Substitutions in a minibinder against an HTH marR-type domain-containing protein

The target is an HTH marR-type domain-containing protein from bacteria.

Target sequence: MPSQALATFIRSTFRSVWALELLLLIAGEGARSWSQAELVAALRASELIVARAIEELAAAGLVLIEQDMRVRFGPVSDDLRDMTAMTGALYARSPDKIRRMIVSAGTDGLTAFSDAFRIRKD

Starting binder (82 residues), the initial template: MIERFFQYYKFKNEEEERRYYKKAARSLIREIFSLANKLEKAIKELIKSKDPDPDLITYILVLILQIMEVTELLIEVLKKLA

A model of the two together, with the target as the first chain:
Amino acid sequence: MPSQALATFIRSTFRSVWALELLLLIAGEGARSWSQAELVAALRASELIVARAIEELAAAGLVLIEQDMRVRFGPVSDDLRDMTAMTGALYARSPDKIRRMIVSAGTDGLTAFSDAFRIRKD
Amino acid sequence: MIERFFQYYKFKNEEEERRYYKKAARSLIREIFSLANKLEKAIKELIKSKDPDPDLITYILVLILQIMEVTELLIEVLKKLA
């Protein structure tokens, strides 16, 4: 069983499996600076999906977007660094458990999906 | 929103920007169909099983979530083209 703190981190940080996999890829080569094209090739996902995942991870304080728009691992605190390491260990051990945690948090995604069809109000 | 911050700070004009978003929309539509095909295969597997693997159920739920995310991005792109 993951700790309650780790479970909260996973549920609040990753809105998609793509964001999770992107973080673990970047954290696994911690000193490496990645271009968006390299990340797109590695994840085999569309450019906009990767760009959205990068923005989400940067907003969570887990990656740094450099001046030339390259991306590297850059947790803003030791706590976030530790949570990332624990997430990676859990994923290696029980990948479907993390996927279920992301899916269960995605109940809010069903609400957001419904709202996205909303007609613009003027 | 996302692409403007990471890839395309330097659209020369509105026509180039629209061309980019049209390409992006087509890419997102293709991804939705790819995910939907995977979902169909997974559901057919589920229907055949008397004792379905919980990992198959998790996979199906992940695909649904992914389709929802790609659809949300597509709607945002279409709003920029309107």

All structures are computed, and every statement about binding is a prediction drawn from a modeled interface, not a measurement.

1. The first design substitutes F to G at position 6, a binder loop residue resting against target M69. The variant is predicted to associate less readily than the template, which is kept. No reliable pose emerges. Glycine probably gives up hydrophobic contact while loosening the loop.

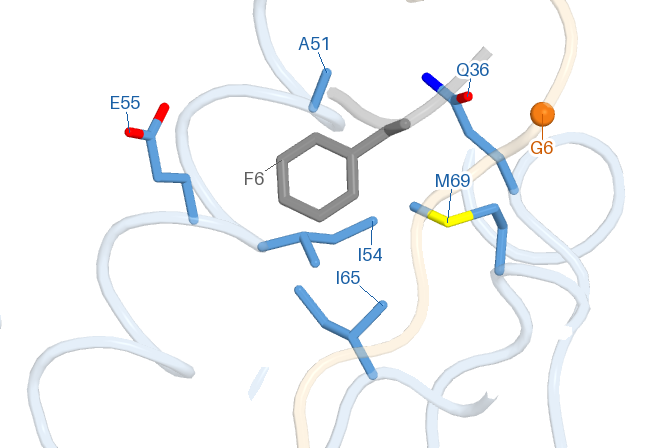
F6G overlaid on the template's pose near target I65 and M69, with the old side chain gray, the new one orange and target residues blue. Dashes in these pictures mark polar contacts in a single prediction; a bond that most other predictions lack is treated as absent in the text.

2. P to E at position 54 alters a residue of binder helix 2 that makes no consistent target contact. With it in place, predicted engagement is better, and this design becomes the template. E54 only grazes target R100, but its negative charge plausibly complements that arginine.

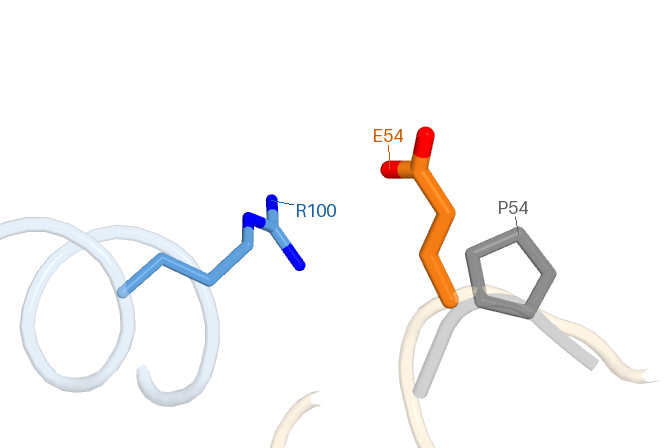
P54E beside target R100.

3. E to K at position 72 replaces a helix 2 glutamate that forms a salt bridge with target R52. The substitution severely compromises predicted affinity and is dropped. The binder cannot be placed with confidence, likely because an attractive charge pair becomes a repulsive one.

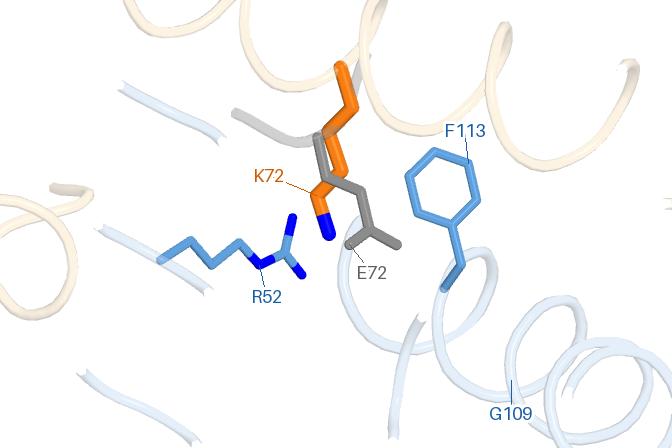
E72K with target R52, G109 and F113.

4. This design combines R to K at position 4 and L to Y at position 28. R4, in the binder loop, brushes target E55, while L28, in helix 1, lightly meets target S46, L48 and I49. The pair shifts predicted binding very unfavorably and is discarded. The pose is uncertain. Tyrosine may crowd the interface, but the two effects cannot be separated.

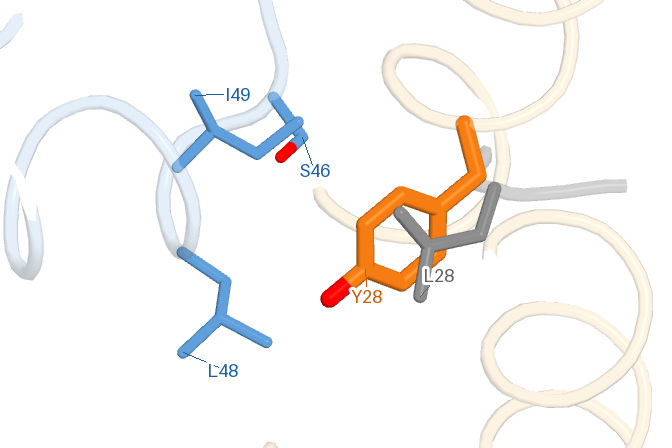
L28Y with target S46, L48 and I49.

5. T to R at position 58 changes a helix 2 residue that lies against target R99 and R100 and hydrogen-bonds to the latter. The variant's predicted binding falls far short of the template's, so T58 stays. No dependable pose is found. A long, positive side chain probably suits this arginine-lined site in neither size nor charge.

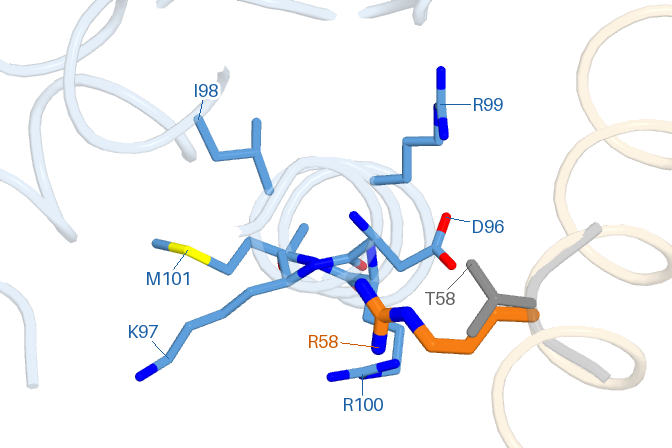
T58R overlaid on the template's pose near target D96, R99 and R100.

6. E to I at position 69 replaces a helix 2 glutamate adjoining target W18 and I49. The variant is predicted to associate about as readily as the template, which is retained. I69 contacts target S16 and W18. Binder E76 gains a salt bridge to target R52, while binder E31 exchanges a hydrogen bond to the target S46 backbone for contact with I49. These changes may offset each other.

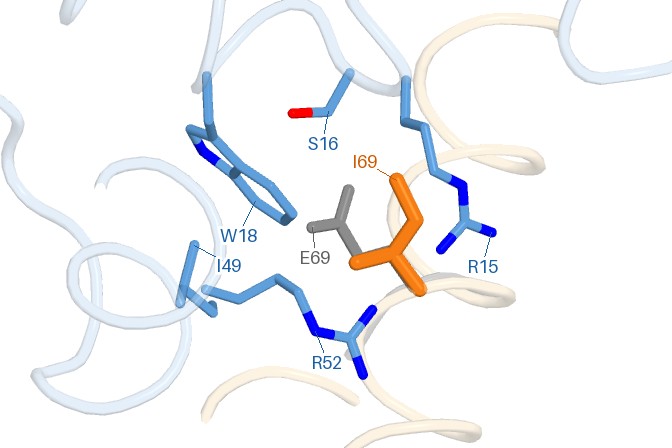
E69I with target S16, W18, I49 and R52.

7. R to L at position 4 removes the loop arginine that skims target E55. Predicted engagement is worse, and the template stands. L4 sits against target E55, and binder L35 gains contact with target W18, so added contact does not ensure improvement. Losing a positive charge near the glutamate may be the cost.

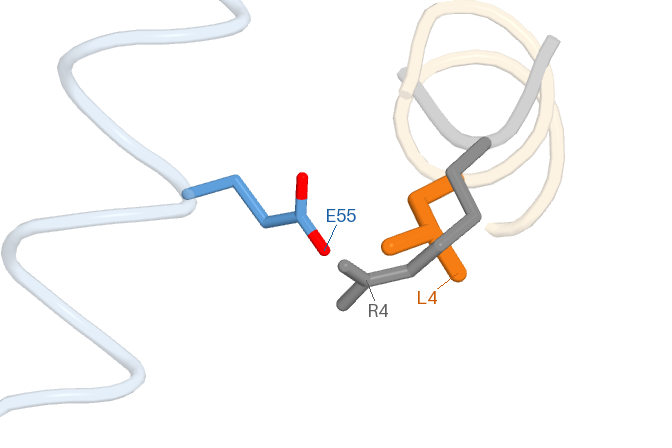
R4L beside target E55.

8. D to S at position 55 changes a helix 2 aspartate pressed against the similarly charged target D96. The substitution boosts predicted affinity and enters the template. S55 hydrogen-bonds to D96, apparently turning repulsion into attraction. Binder F5 and L65 also gain contact with target L48 and G106, respectively.

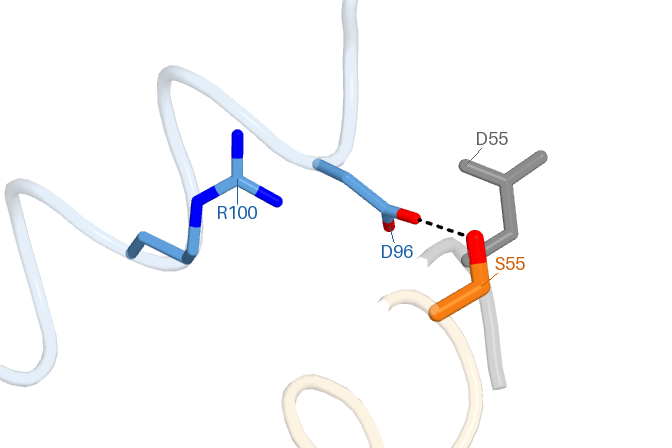
D55S with target D96 and R100.

9. Q to V at position 66 replaces a helix 2 glutamine lying against target W18. Placed in the template, it shifts predicted binding sharply for the worse and is not kept. The model settles on no clear pose. Short, branched valine may fit poorly against the tryptophan, and its side chain cannot form hydrogen bonds.

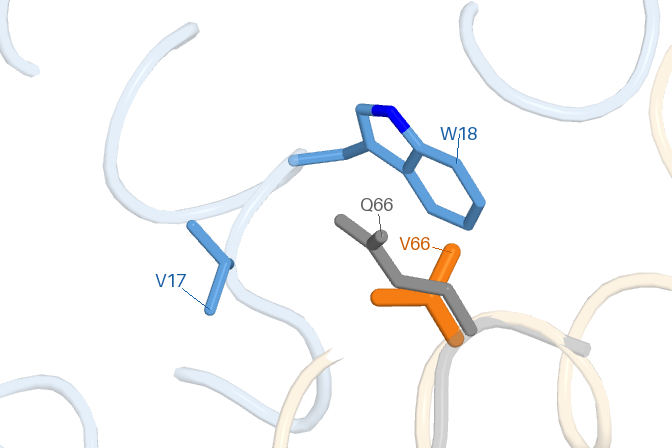
Q66V overlaid on the template's pose near target V17 and W18.

10. This design pairs L to E at position 35 with E to D at position 72. Binder L35 has marginal contact with target W18, and E72 forms the salt bridge to target R52. The variant is predicted to underperform the template and is set aside. E35 makes no lasting contact, D72 scarcely reaches R52, and the binder's loop contacts rearrange. Aspartate may be too short for the bridge, although position 35 could also contribute.

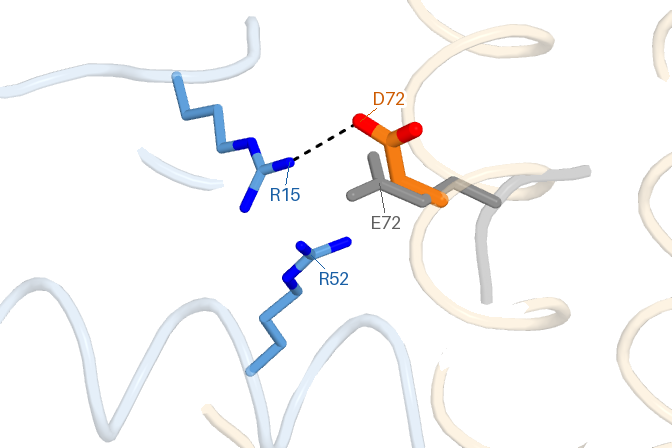
E72D with target R15 and R52.

11. Y to L at position 9 accompanies T to E at position 58. In the binder loop, Y9 hydrogen-bonds to target Q36 and touches A51, while binder T58 meets target D96 and R100. The variant is predicted to associate far less readily, leaving the template unchanged. Its placement is unreliable. Leucine cannot keep the hydrogen bond, and glutamate may be too long or be repelled by D96. Either could be responsible.

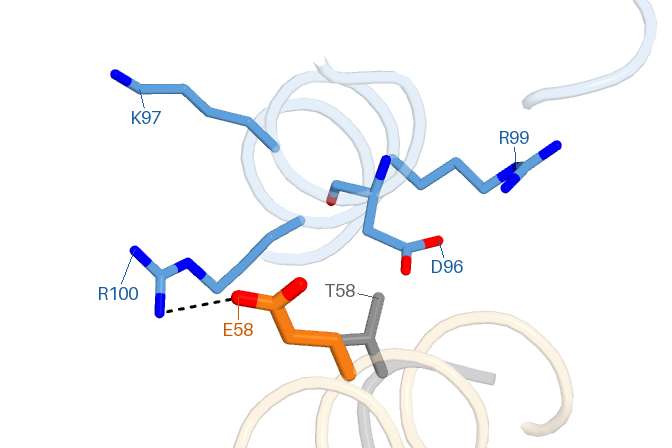
T58E with target D96, R99 and R100.

12. A to Q at position 24 lengthens a helix 1 residue touching target L48. Predicted engagement improves, and this design becomes the template. Q24 keeps the L48 contact and adds a hydrogen bond to target E47, beyond alanine's capability, which probably accounts for the gain.

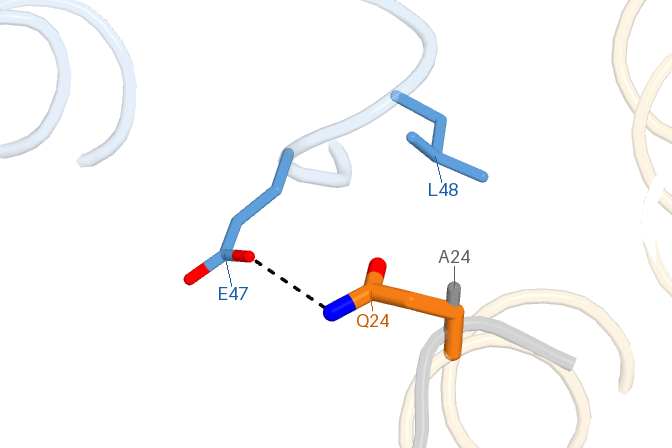
A24Q with target E47 and L48.

13. L to Q at position 65 replaces a helix 2 leucine resting on target V103. The substitution leaves predicted affinity about level and is not adopted. Q65 still meets V103 and hydrogen-bonds to the target R15 backbone, while binder E69 gains a hydrogen bond to target S16. These polar contacts may compensate for reduced hydrophobicity.

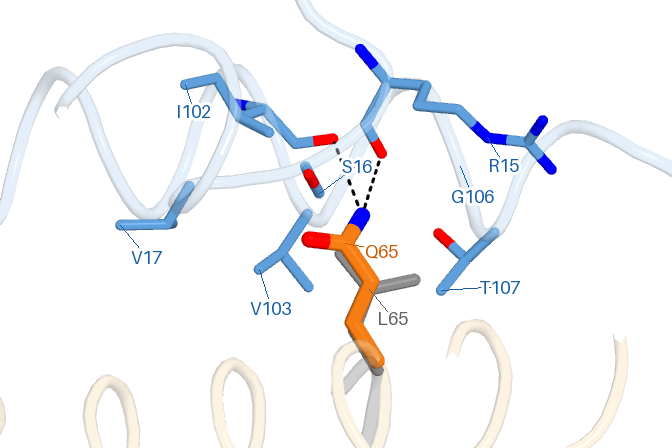
L65Q with target R15, S16 and V103.

14. This design combines Y to I at position 8 and V to Y at position 62. Binder Y8 touches target Q36 and M69, and binder V62 touches target V17 and R99. Together they shift predicted binding strongly downward, and neither is kept. I8 retains only M69. Y62 adds target I102, V103 and a hydrogen bond to E21, but binder T58 loses its contact with target D96 and its hydrogen bond to R100. The bulky ring may displace helix 2, though its effect is not isolated.

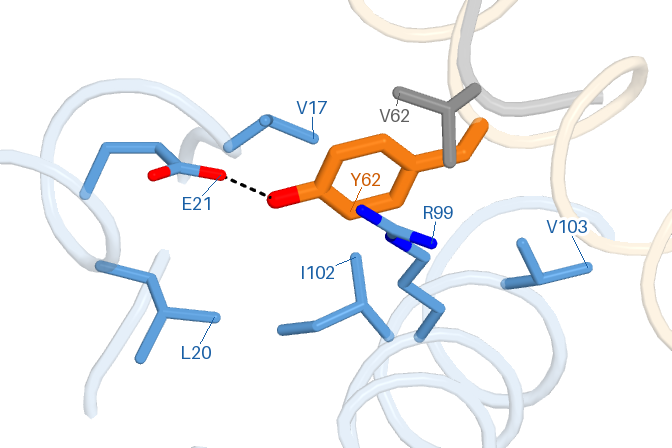
V62Y with target V17, E21, R99, I102 and V103.

15. E to Q at position 31 is paired with E to K at position 76. Binder E31 hydrogen-bonds to the side chain and backbone of target S46, whereas binder E76 has no persistent partner. The variant is predicted to outperform the template and replaces it. Q31 preserves those bonds and adds contact with target A45, while K76 sits near the like-charged target R52. A neutral amide may be easier to bury at position 31, but the contacts do not establish which substitution helps.

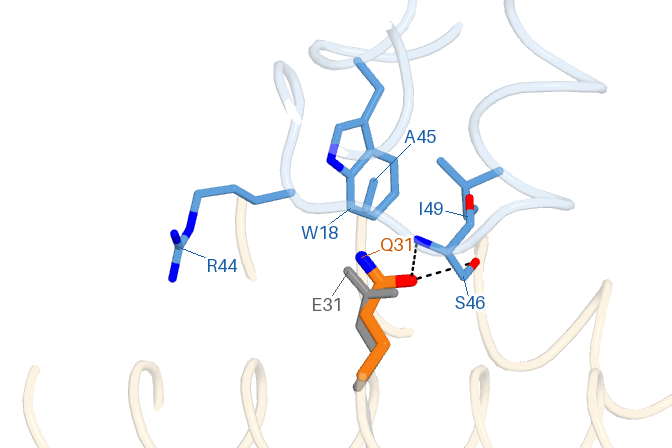
E31Q with target W18, A45 and S46.

16. L to Q at position 65 is made in the updated template, where the leucine meets target I102, V103 and G106. The variant is predicted to associate about as readily, so L65 remains. Q65 keeps only V103, while binder E69 gains a hydrogen bond to target S16 and binder Q31 reaches target W18. Gains nearby may balance the lost packing.

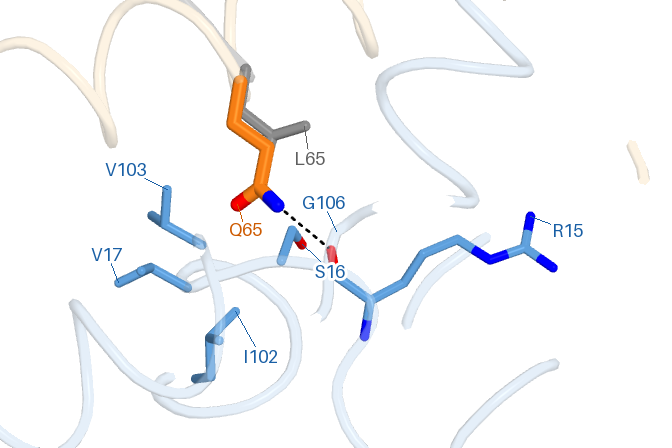
L65Q with target S16, I102, V103 and G106.

17. This design joins Y to W at position 20 with Q to H at position 66. Y20, in binder helix 1, grazes target L48, and binder Q66 lies against target W18. With both in place, predicted engagement is better, and both enter the template. W20 settles against L48. H66 contacts target S16, V17 and W18 and hydrogen-bonds to the V17 backbone. Fuller packing by either ring could explain the gain.

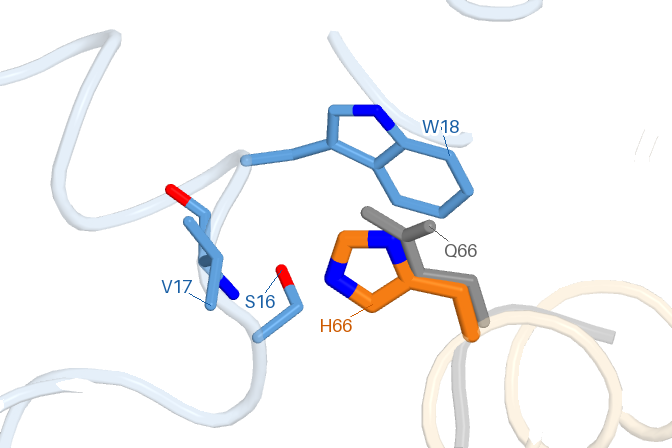
Q66H with target S16, V17 and W18.

18. H to Q at position 66 accompanies E to V at position 69. Binder H66 holds the contacts just described. Binder E69 now touches target R15 and I49, hydrogen-bonds to S16 and forms a salt bridge with R52. The pair compromises predicted affinity, and the template is retained. Q66 keeps the V17 backbone bond and W18 contact, V69 meets only W18, and binder Q31 loses a hydrogen bond to target S46. The lost polar contacts may matter, but isoleucine was tolerated at position 69 earlier, so removing histidine may contribute as well.

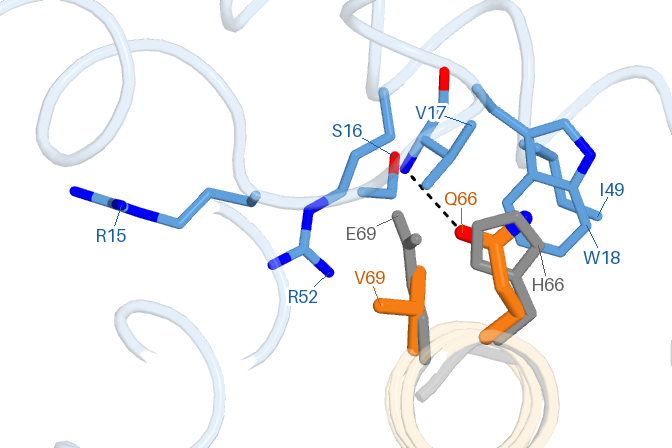
H66Q and E69V with target R15, S16, V17, W18, I49 and R52.

The best design overall is design 17, predicted to bind far better than the starting binder, with a confidently modeled interface. It carries Y to W at position 20, A to Q at 24, E to Q at 31, P to E at 54, D to S at 55, Q to H at 66 and E to K at 76.

Final sequence: MIERFFQYYKFKNEEEERRWYKKQARSLIRQIFSLANKLEKAIKELIKSKDPDESLITYILVLILHIMEVTELLIKVLKKLA

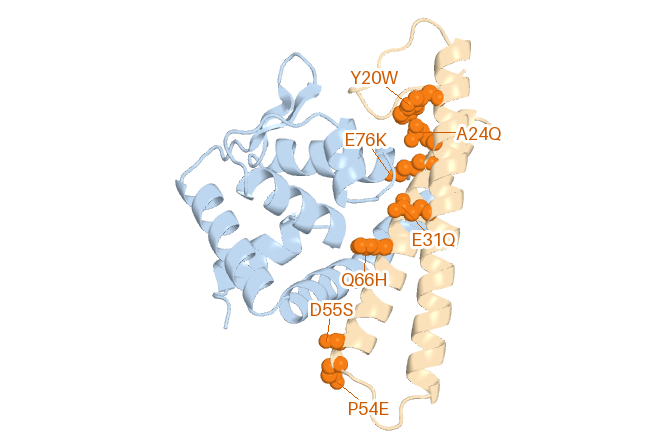
The final complex, with the target pale blue, the binder pale orange and side chains that differ from the start as orange spheres.

The predictions favor a binder whose helix 2 matches the target's local charges: glutamate at 54 for target R100, serine at 55 for D96, compact threonine at 58, and glutamate at 72 for R52 and R15. Beside target V17 and W18, they favor histidine or glutamine at 66. Binder L61, V62, M68, V70, L73 and I75 supply nonpolar contact in the model, though most are untested. Position 65 tolerates glutamine, and 69 tolerated isoleucine in an earlier template.

In helix 1, the predictions favor glutamine at 24 for target E47. Tryptophan at 20 against target L48 and glutamine at 31 against S46 are supported only as members of pairs. The loop is best left with R4 and its aromatic residues at 6, 8 and 9.

The predictions disfavor like charges facing target D96 from position 55 or R52 from 72, long charged residues at 58, valine at 66, glycine at 6 and leucine at 4. Tyrosine at 28 or 62 and aspartate at 72 also warrant caution, although each appears only alongside another substitution.